# Fitting an antibody to a regulator of ribonuclease activity B domain

A phenylalanine sits among acidic side chains on the strands of this target, a regulator of ribonuclease activity B domain-containing protein from Gammaproteobacteria. An antibody Fv spans those strands and a helical surface nearby. Every structure and binding outcome here comes from computation, not measurement.

Target sequence: MTLPNDENGSVLAEMQAAGIDLSQPIIVEFFQLFEQQENANALAQHLTDSEMDVKVNVHPDQTPNVWDVDCQIEMIPSYDNIIAMEETFEQLARKFDGYNDGWGVHYA

Starting Fv: VH: EVQLQQSGPELVKPGASVKISCKASGYSFRAFYMNWVKQSHGKNLEWIGLIDGKDGEVRYNQKFKGKATLTVDKSSRTAYMELLSLTSEDSAVYYCARSLALPYAFNVWGAGTTVTVSS VL: DIQMTQTTSSLSASLGDRVTISCRASQDISNRLHWYQQKPDGTVNLLIFYASSLHSGVPSRFSGSGSGTDYSLTISNLEQEDIATYFCQQSLSLPLTFGGGTKLEIK

This is the structural model for those sequences.
């Protein structure tokens, strides 16, 4: 599959060249930021109550009154899947007065 | 529009410290390493170290341990490098550069910050 | 530490030429080799990663080759905008290390 020339496509191309098989499931993290703890916890509760198989961590940021949310999903990291999941989390974050802060995959 | 915006040039005296910044925009700051690179005399490039945008974990080139200190502020998407006990050997251009953990290619670079240590 | 050597420090060529810039590692680096272009104004761009993979947005006249300890960057059909210094960098092991650079000038 040819990857697009945007930022997500470029990142996926680098992962693929480094030997990551983009056709197989991996753990992908999606990040959000909130300015109130109760709103971050509301997103986490919503995801826990949903049919999505996601692991959610809520923790304070270094900046006072900022809360980080990390959502881990096992998924095939195709370009289309990444875009679809970003859109899903954007809608969810906005619903609880937060916003997306990107996605990533960390390997040792 | 991925960008790394570095702080402006610094003219400092020997023995002082300097802290330079690298503000990231247009990408998932928590997904990448931020690297720092020294360029001496417009030629030689030396890797100073990296910091993980997610948890602030640092890896230093042993040559720069004790000279450089790397930190991040995730909410402002800004990486910092502090250089201590400056000497004329520290006069250089310093770049920040983004990479994935694999393949450790520097796929976005800042414009560089010139540090001049004068007597 | 892995030492990276670019024996040619400067190189002159004419517009339209094919030029090849060499990089040698002190040990086998298994294609963990990346190429950068530094323009005269100091701007640095990734050209090639993992020995031969073209970075997004880089013109196809740039190509990378090699394996083991010996690597090359080739620029076909040289253009005025290719005036720059070219660096190789290994990523097999920390500390990450760079070649000394090859400055390309147009006659």
């Amino acid at each position: 599959m040819t990857l697009p020339n945007d930022e997500n496509g470029s990142v996926l191309a680098e992962m693929q060249a480094a030997g990551i098989d983009l056709s197989q499931p991996i753990i992908v993290e999606f990040f959000q930021l909130f300015e109130q703890q109760e709103n971050a916890n509301a997103l986490a509760q919503h995801l826990t109550d949903s049919e999505m198989d996601v692991k959610v961590n809520v923790h304070p940021d270094q900046t006072p009154n900022v809360w980080d949310v990390d959502c881990q999903i096992e998924m095939i990291p195709s370009y289309d899947n990444i875009i679809a999941m970003e859109e899903t989390f954007e809608q969810l974050a906005r619903k609880f007065d937060g916003y997306n802060d990107g996605w990533g995959v960390h390997y040792a | 529009e991925v960008q790394l915006q570095q702080s402006g040039p610094e003219l400092v005296k020997p023995g002082a410290s300097v802290k330079i910044s690298c503000k990231a925009s247009g990408y998932s700051f928590r997904a990448f390493y931020m690297n720092w690179v020294k360029q001496s005399h417009g030629k030689n490039l030396e890797w100073i170290g990296l910091i993980d945008g997610k948890d602030g974990e640092v890896r230093y080139n042993q040559k720069f341990k004790g000279k450089a200190t790397l930190t991040v502020d995730k909410s402002s998407r800004t990486a910092y490098m502090e250089l201590l006990s400056l000497t004329s050997e520290d006069s250089a251009v310093y770049y920040c550069a983004r990479s994935l953990a694999l393949p450790y290619a520097f796929n976005v670079w800042g414009a560089g910050t010139t540090v001049t240590v004068s007597s | 530490d892995i030492q990276m050597t670019q024996t040619t420090s400067s190189l002159s060529a004419s517009l339209g030429d094919r030029v090849t810039i060499s990089c040698r590692a002190s040990q086998d680096i298994s294609n963990r080799l990346h190429w950068y272009q530094q323009k005269p104004d100091g701007t640095v761009n990734l050209l090639i990663f993992y020995a031969s993979s073209l970075h997004s947005g880089v013109p196809s006249r740039f190509s990378g080759s090699g394996s083991g300890t010996d690597y090359s960057l080739t620029i076909s059909n040289l253009e005025q905008e290719d005036i720059a210094t070219y660096f190789c960098q290994q990523s097999l092991s920390l500390p990450l290390t760079f070649g000394g650079g090859t400055k390309l000038e147009i006659k």

Numbering is sequential along each chain. Binder residues are labelled heavy or light, and each step is made on, and compared with, the baseline, the best design so far.

## Step 1

Once heavy alanine 31 to glycine, leucine 102 to glycine and asparagine 107 to serine are made, the binder is predicted to grip about as tightly as the baseline, which stays. Heavy Ala31 and Leu102 only graze the target, so little is surrendered there. Heavy Ser107 loses asparagine's hydrogen bond to target Glu14, but new packing elsewhere, including heavy Tyr27 against target Glu7, may compensate.

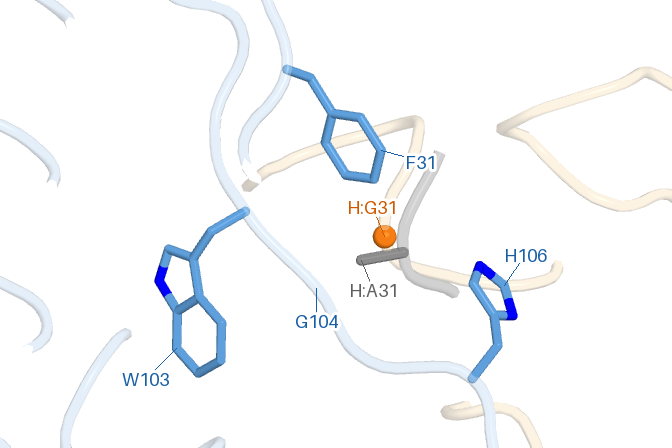
Heavy alanine 31 (old, gray) to glycine (new, orange), beside target Phe31, Trp103 and Gly104 (blue). Throughout, dashed lines are the polar contacts of just the one model drawn; a bond that most other predictions lack is treated as absent in the text.

## Step 2

Relative to the baseline, heavy alanine 31 to serine, glycine 53 to alanine and asparagine 107 to glycine make a far poorer predicted binder. No reliable pose emerges. Glycine cannot hydrogen-bond to target Glu14 as heavy Asn107 does, but step 1 tolerates that loss, so the contacts do not explain this drop.

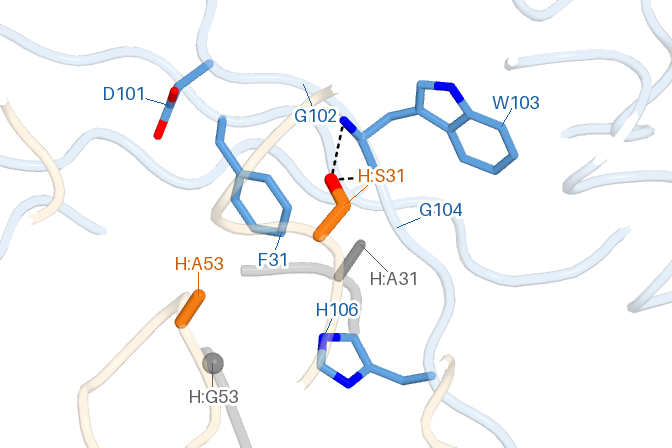
Heavy alanine 31 to serine and glycine 53 to alanine, with target Phe31, Trp103 and His106.

## Step 3

Predicted affinity after heavy leucine 100 to alanine, light tyrosine 50 to arginine and light histidine 55 to lysine stands far below the baseline's. Heavy Leu100 packs on target Val11 and Glu14, and light Tyr50 on target Ala17 and Ala18. The variant's placement is uncertain, but shrinking one side chain and charging the other plausibly spoils this largely nonpolar contact.

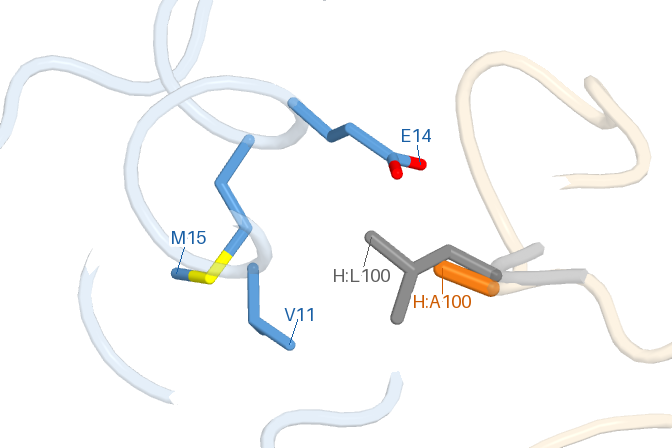
Heavy leucine 100 to alanine, overlaid on the earlier pose, with target Val11, Glu14 and Met15.

## Step 4

After heavy phenylalanine 32 to tryptophan, heavy proline 103 to phenylalanine and light serine 56 to threonine, predicted affinity is reduced. Heavy Phe32 rests on target Val11, heavy Pro103 rests on target Glu14 and Ala18, and light Ser56 hydrogen-bonds to the backbone of target Asn5. Every replacement is larger, so crowding is possible, though no dependable structure confirms it.

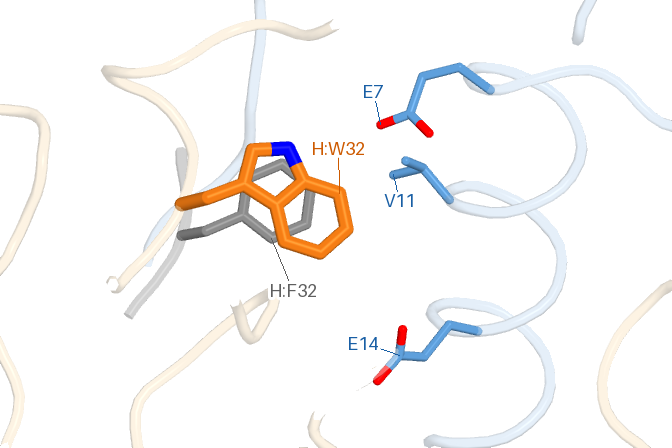
Heavy phenylalanine 32 to tryptophan, with target Glu7, Val11 and Glu14.

## Step 5

With heavy lysine 54 to arginine, heavy leucine 100 to glutamate and light phenylalanine 49 to histidine, the binder is expected to grip far more loosely. Its position is unresolved. Arginine could preserve heavy Lys54's salt bridge to target Glu29. However, heavy Glu100 would bring like charge near target Glu14, and light His49 is more polar than the ring covering target Ala13, Glu14 and Ala17.

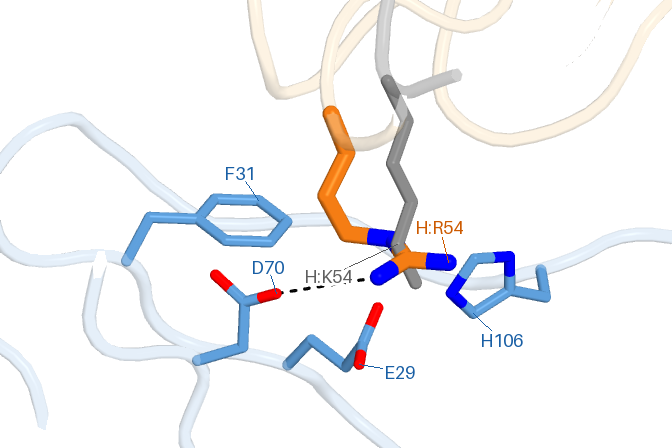
Heavy lysine 54 to arginine, with target Glu29, Phe31, Asp70 and His106.

## Step 6

Heavy serine 28 to aspartate and aspartate 52 to serine give a much poorer predicted binder, with no trustworthy pose. Heavy Ser28 lies against target Gly102 and hydrogen-bonds to the backbone of target Trp103, whereas heavy Asp52 only brushes target His106. An aspartate at heavy 28 may suit this snug spot near target Asp101 badly.

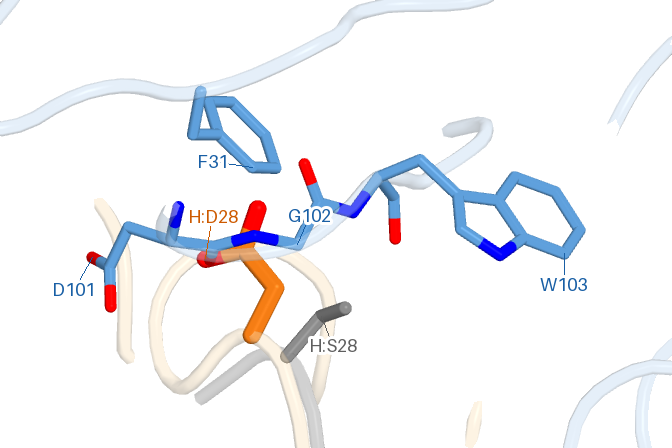
Heavy serine 28 to aspartate, overlaid on the earlier pose, with target Asp101, Gly102 and Trp103.

## Step 7

Computed affinity after heavy arginine 30 to histidine, heavy leucine 100 to isoleucine and light tyrosine 50 to lysine falls far below the baseline's. Heavy Arg30 packs on target Phe31 and forms salt bridges with target Asp70 and Asp101. Histidine, shorter and mostly neutral, is unlikely to do both. The other mutations reshape the helix contacts, and without a clear pose the effects cannot be separated.

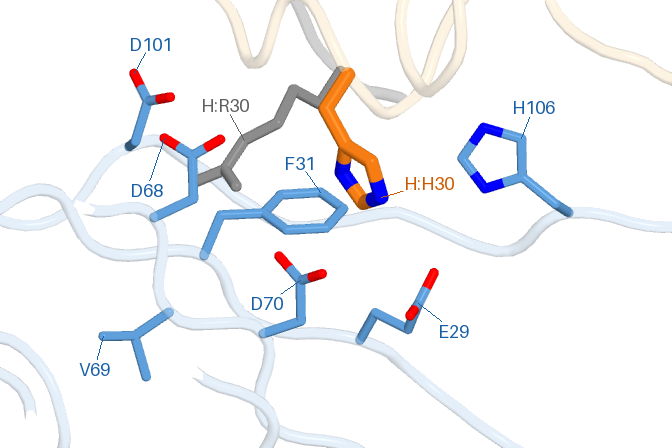
Heavy arginine 30 to histidine, overlaid on the earlier pose, with target Phe31, Asp70 and Asp101.

## Step 8

After heavy arginine 30 to leucine, heavy leucine 100 to glycine and light serine 53 to tyrosine, predicted affinity is sharply reduced. The complex is poorly defined. Heavy Leu30 cannot form salt bridges, and heavy Gly100 has no side chain to cover target Val11, so both surfaces probably suffer. Light Tyr53 adds bulk where serine just reaches target Ala17.

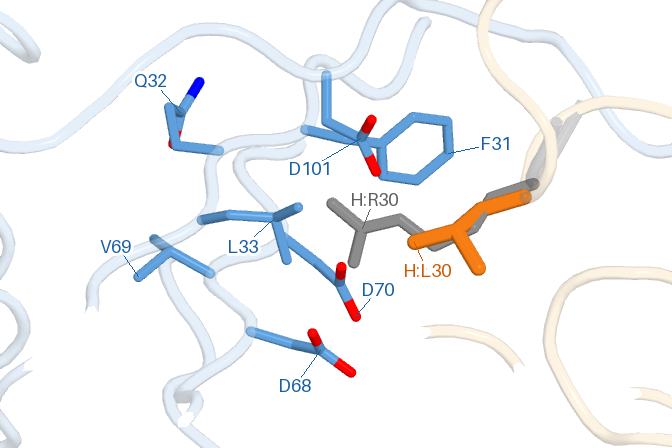
Heavy arginine 30 to leucine, overlaid on the earlier pose, with target Phe31, Asp70 and Asp101.

## Step 9

Once heavy arginine 30 to lysine, lysine 54 to tyrosine and asparagine 107 to serine are made, the modelled grip is looser than the baseline's. No convincing pose results. Heavy 30 keeps its charge and heavy Ser107 is tolerated in step 1, so suspicion falls on heavy Tyr54, which cannot form a salt bridge with target Glu29.

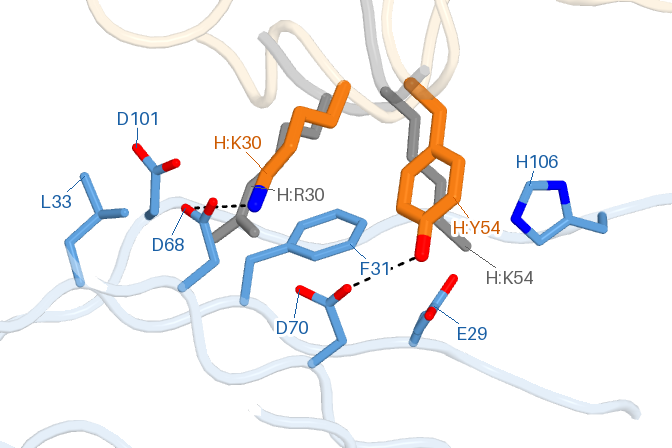
Heavy arginine 30 to lysine and lysine 54 to tyrosine, with target Glu29, Phe31 and Asp70.

## Step 10

Heavy aspartate 52 to asparagine and proline 103 to leucine make a better predicted binder, which becomes the baseline. The contacts at both positions are unchanged: heavy Asn52 skims target His106, and heavy Leu103 packs on target Glu14 and Ala18. Leucine may fit the helix better, or shedding a negative charge may help near an acidic surface.

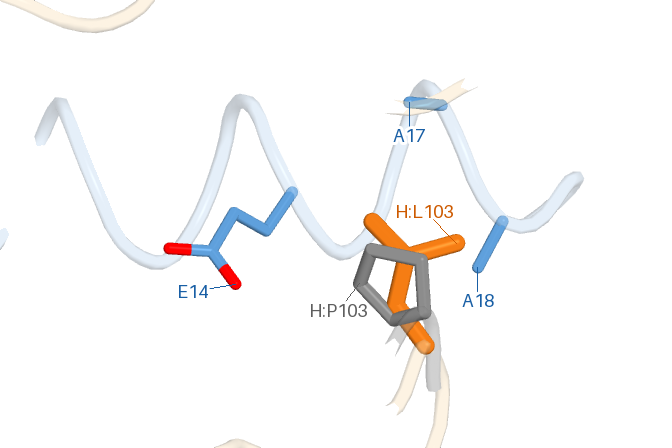
Heavy proline 103 to leucine, with target Glu14, Ala17 and Ala18.

## Step 11

Predicted affinity after heavy arginine 30 to lysine and light arginine 32 to serine stands about level with the baseline, which is retained. Heavy Lys30 still packs on target Phe31 and pairs with target Asp68 and Asp70, although arginine's links to target Asp101 and the Gln32 backbone go. Light 32 makes no consistent contact either way. Lysine appears an adequate substitute.

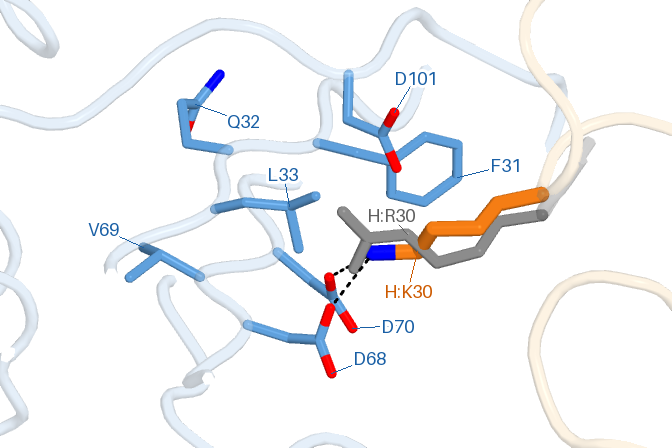
Heavy arginine 30 to lysine, with target Phe31, Asp68, Asp70 and Asp101.

## Step 12

After heavy arginine 30 to tyrosine and light tyrosine 50 to methionine, computed affinity is greatly reduced, and the binding geometry is in doubt. Heavy Tyr30 offers the target aspartates no countercharge, while light Met50 replaces the flat ring on target Ala17 with a flexible chain. Either could be costly.

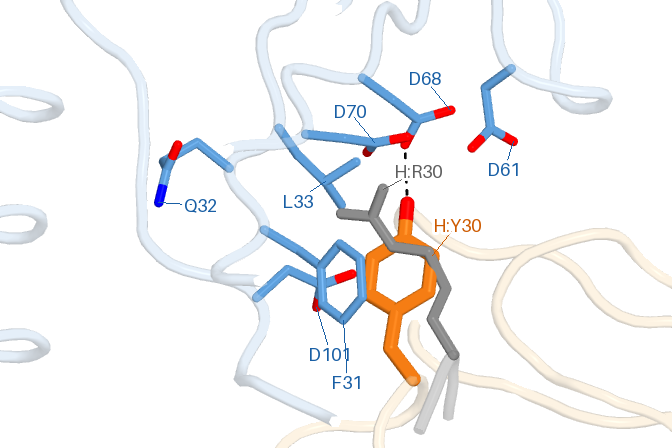
Heavy arginine 30 to tyrosine, with target Phe31, Asp68, Asp70 and Asp101.

## Step 13

With heavy arginine 30 to glycine, alanine 31 to valine and phenylalanine 32 to leucine, the binder is predicted to grip far more loosely. It finds no well-defined position. Glycine removes heavy 30's salt bridges, valine may crowd target Trp103 and Gly104, and leucine withdraws the ring from target Val11.

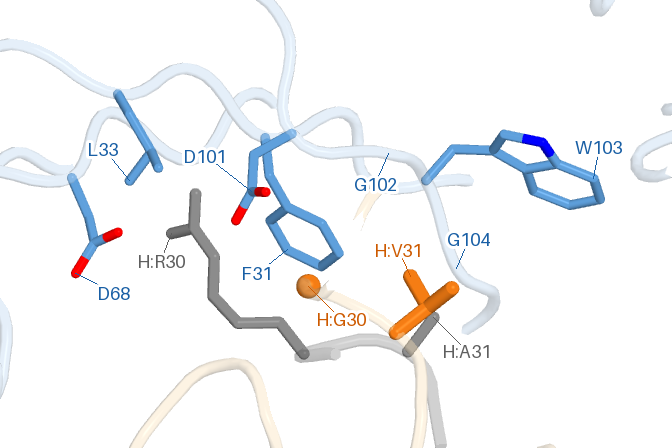
Heavy arginine 30 to glycine and alanine 31 to valine, with target Phe31, Asp101 and Trp103.

## Step 14

Heavy aspartate 55 to serine, leucine 102 to glycine and alanine 105 to asparagine yield a better predicted binder, and all three are carried forward. Heavy Asn105 hydrogen-bonds to target Glu14, which alanine hardly reaches. Heavy 55 stays clear of the target but sheds a negative charge, and neighboring heavy Lys54 gains contacts with target Phe31 and Asp70. These gains seem to outweigh the lost packing of heavy Leu102 on target Ile20 and Tyr107, and of heavy Phe32 on target Val11.

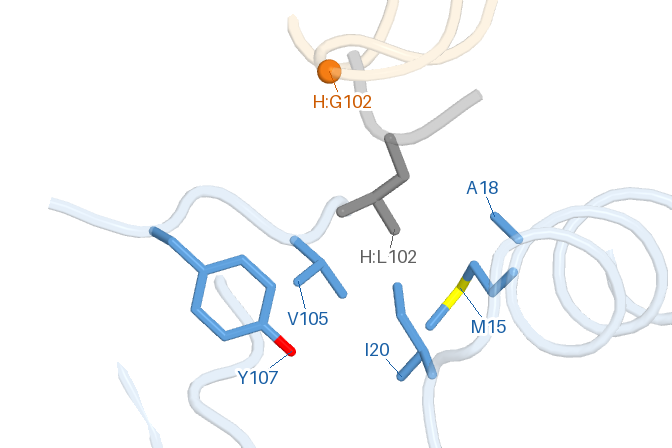
Heavy leucine 102 to glycine, with target Ala18, Ile20 and Tyr107.

## Step 15

Predicted affinity after heavy arginine 30 to lysine, phenylalanine 106 to leucine and asparagine 107 to serine stands above the baseline's, so this variant replaces it. Heavy Lys30 keeps contact with target Phe31, Asp68 and Asp101 but drops the bridge to Asp70. Heavy Ser107 gives up a hydrogen bond to target Glu14, which heavy Asn105 still engages, and heavy 106 remains off the interface. The contacts do not explain the gain.

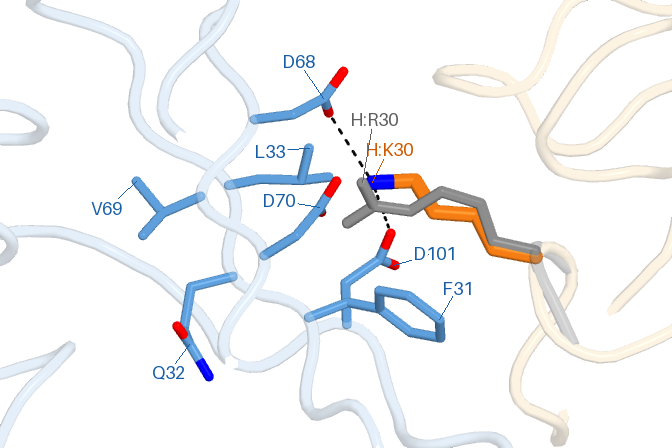
Heavy arginine 30 to lysine, with target Phe31, Asp68, Asp70 and Asp101.

## Step 16

After heavy arginine 98 to phenylalanine, heavy leucine 103 to isoleucine and light serine 56 to threonine, predicted affinity is much reduced, and the baseline stays. Heavy Phe98 cannot keep the salt bridge to target Glu7, and heavy Ile103, branched nearer the backbone, may sit less well on target Glu14 and Ala18. Light Ser56 has only glancing contacts. Lacking a credible pose, these explanations remain tentative.

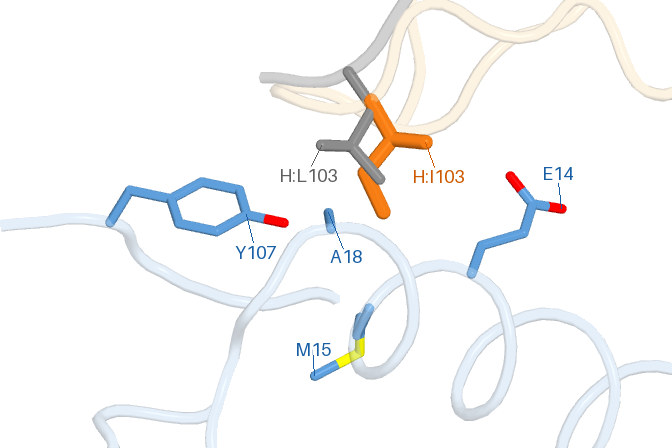
Heavy leucine 103 to isoleucine, overlaid on the earlier pose, with target Glu14, Met15 and Ala18.

## What the target wants

The best design is that of step 15, predicted to bind far better than the start, with a confidently modelled interface. It carries heavy Lys30, Asn52, Ser55, Gly102, Leu103, Asn105, Leu106 and Ser107, and an unchanged light chain.

Final Fv: VH: EVQLQQSGPELVKPGASVKISCKASGYSFKAFYMNWVKQSHGKNLEWIGLINGKSGEVRYNQKFKGKATLTVDKSSRTAYMELLSLTSEDSAVYYCARSLAGLYNLSVWGAGTTVTVSS VL: DIQMTQTTSSLSASLGDRVTISCRASQDISNRLHWYQQKPDGTVNLLIFYASSLHSGVPSRFSGSGSGTDYSLTISNLEQEDIATYFCQQSLSLPLTFGGGTKLEIK

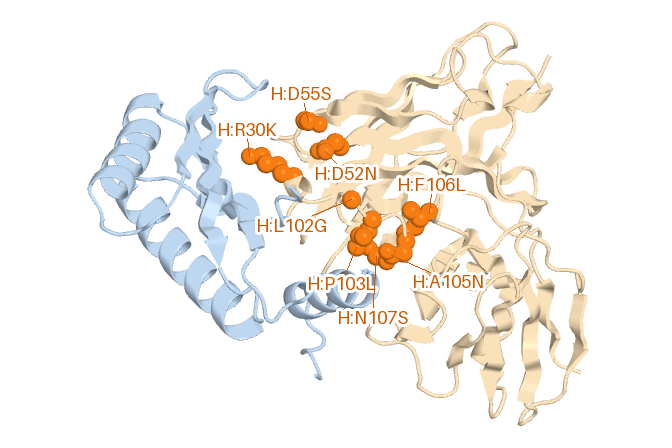
The final complex, target pale blue and binder pale orange, with side chains that differ from the start as orange spheres.

On the strands, the predictions favor long, positive side chains: lysine or arginine at heavy 30 and lysine at heavy 54, packing on target Phe31 while pairing with target Glu29, Asp68, Asp70 and Asp101. Framework heavy Lys74 and Arg77 add salt bridges, and small heavy Ser28 bonds to the target Trp103 backbone.

On the helical surface, they favor leucines at heavy 100 and 103 and aromatic light Phe49 and Tyr50, covering target Val11, Ala13, Met15, Ala17 and Ala18. The acids here take polar partners: heavy Arg98 for target Glu7, and heavy Asn105 for target Glu14.

The predictions disfavor losing positive charge at heavy 30, 54 or 98, adding acids at heavy 28 or 100, and shrinking heavy Leu100 or replacing the light-chain rings. Because every step combines mutations, each preference is an inference.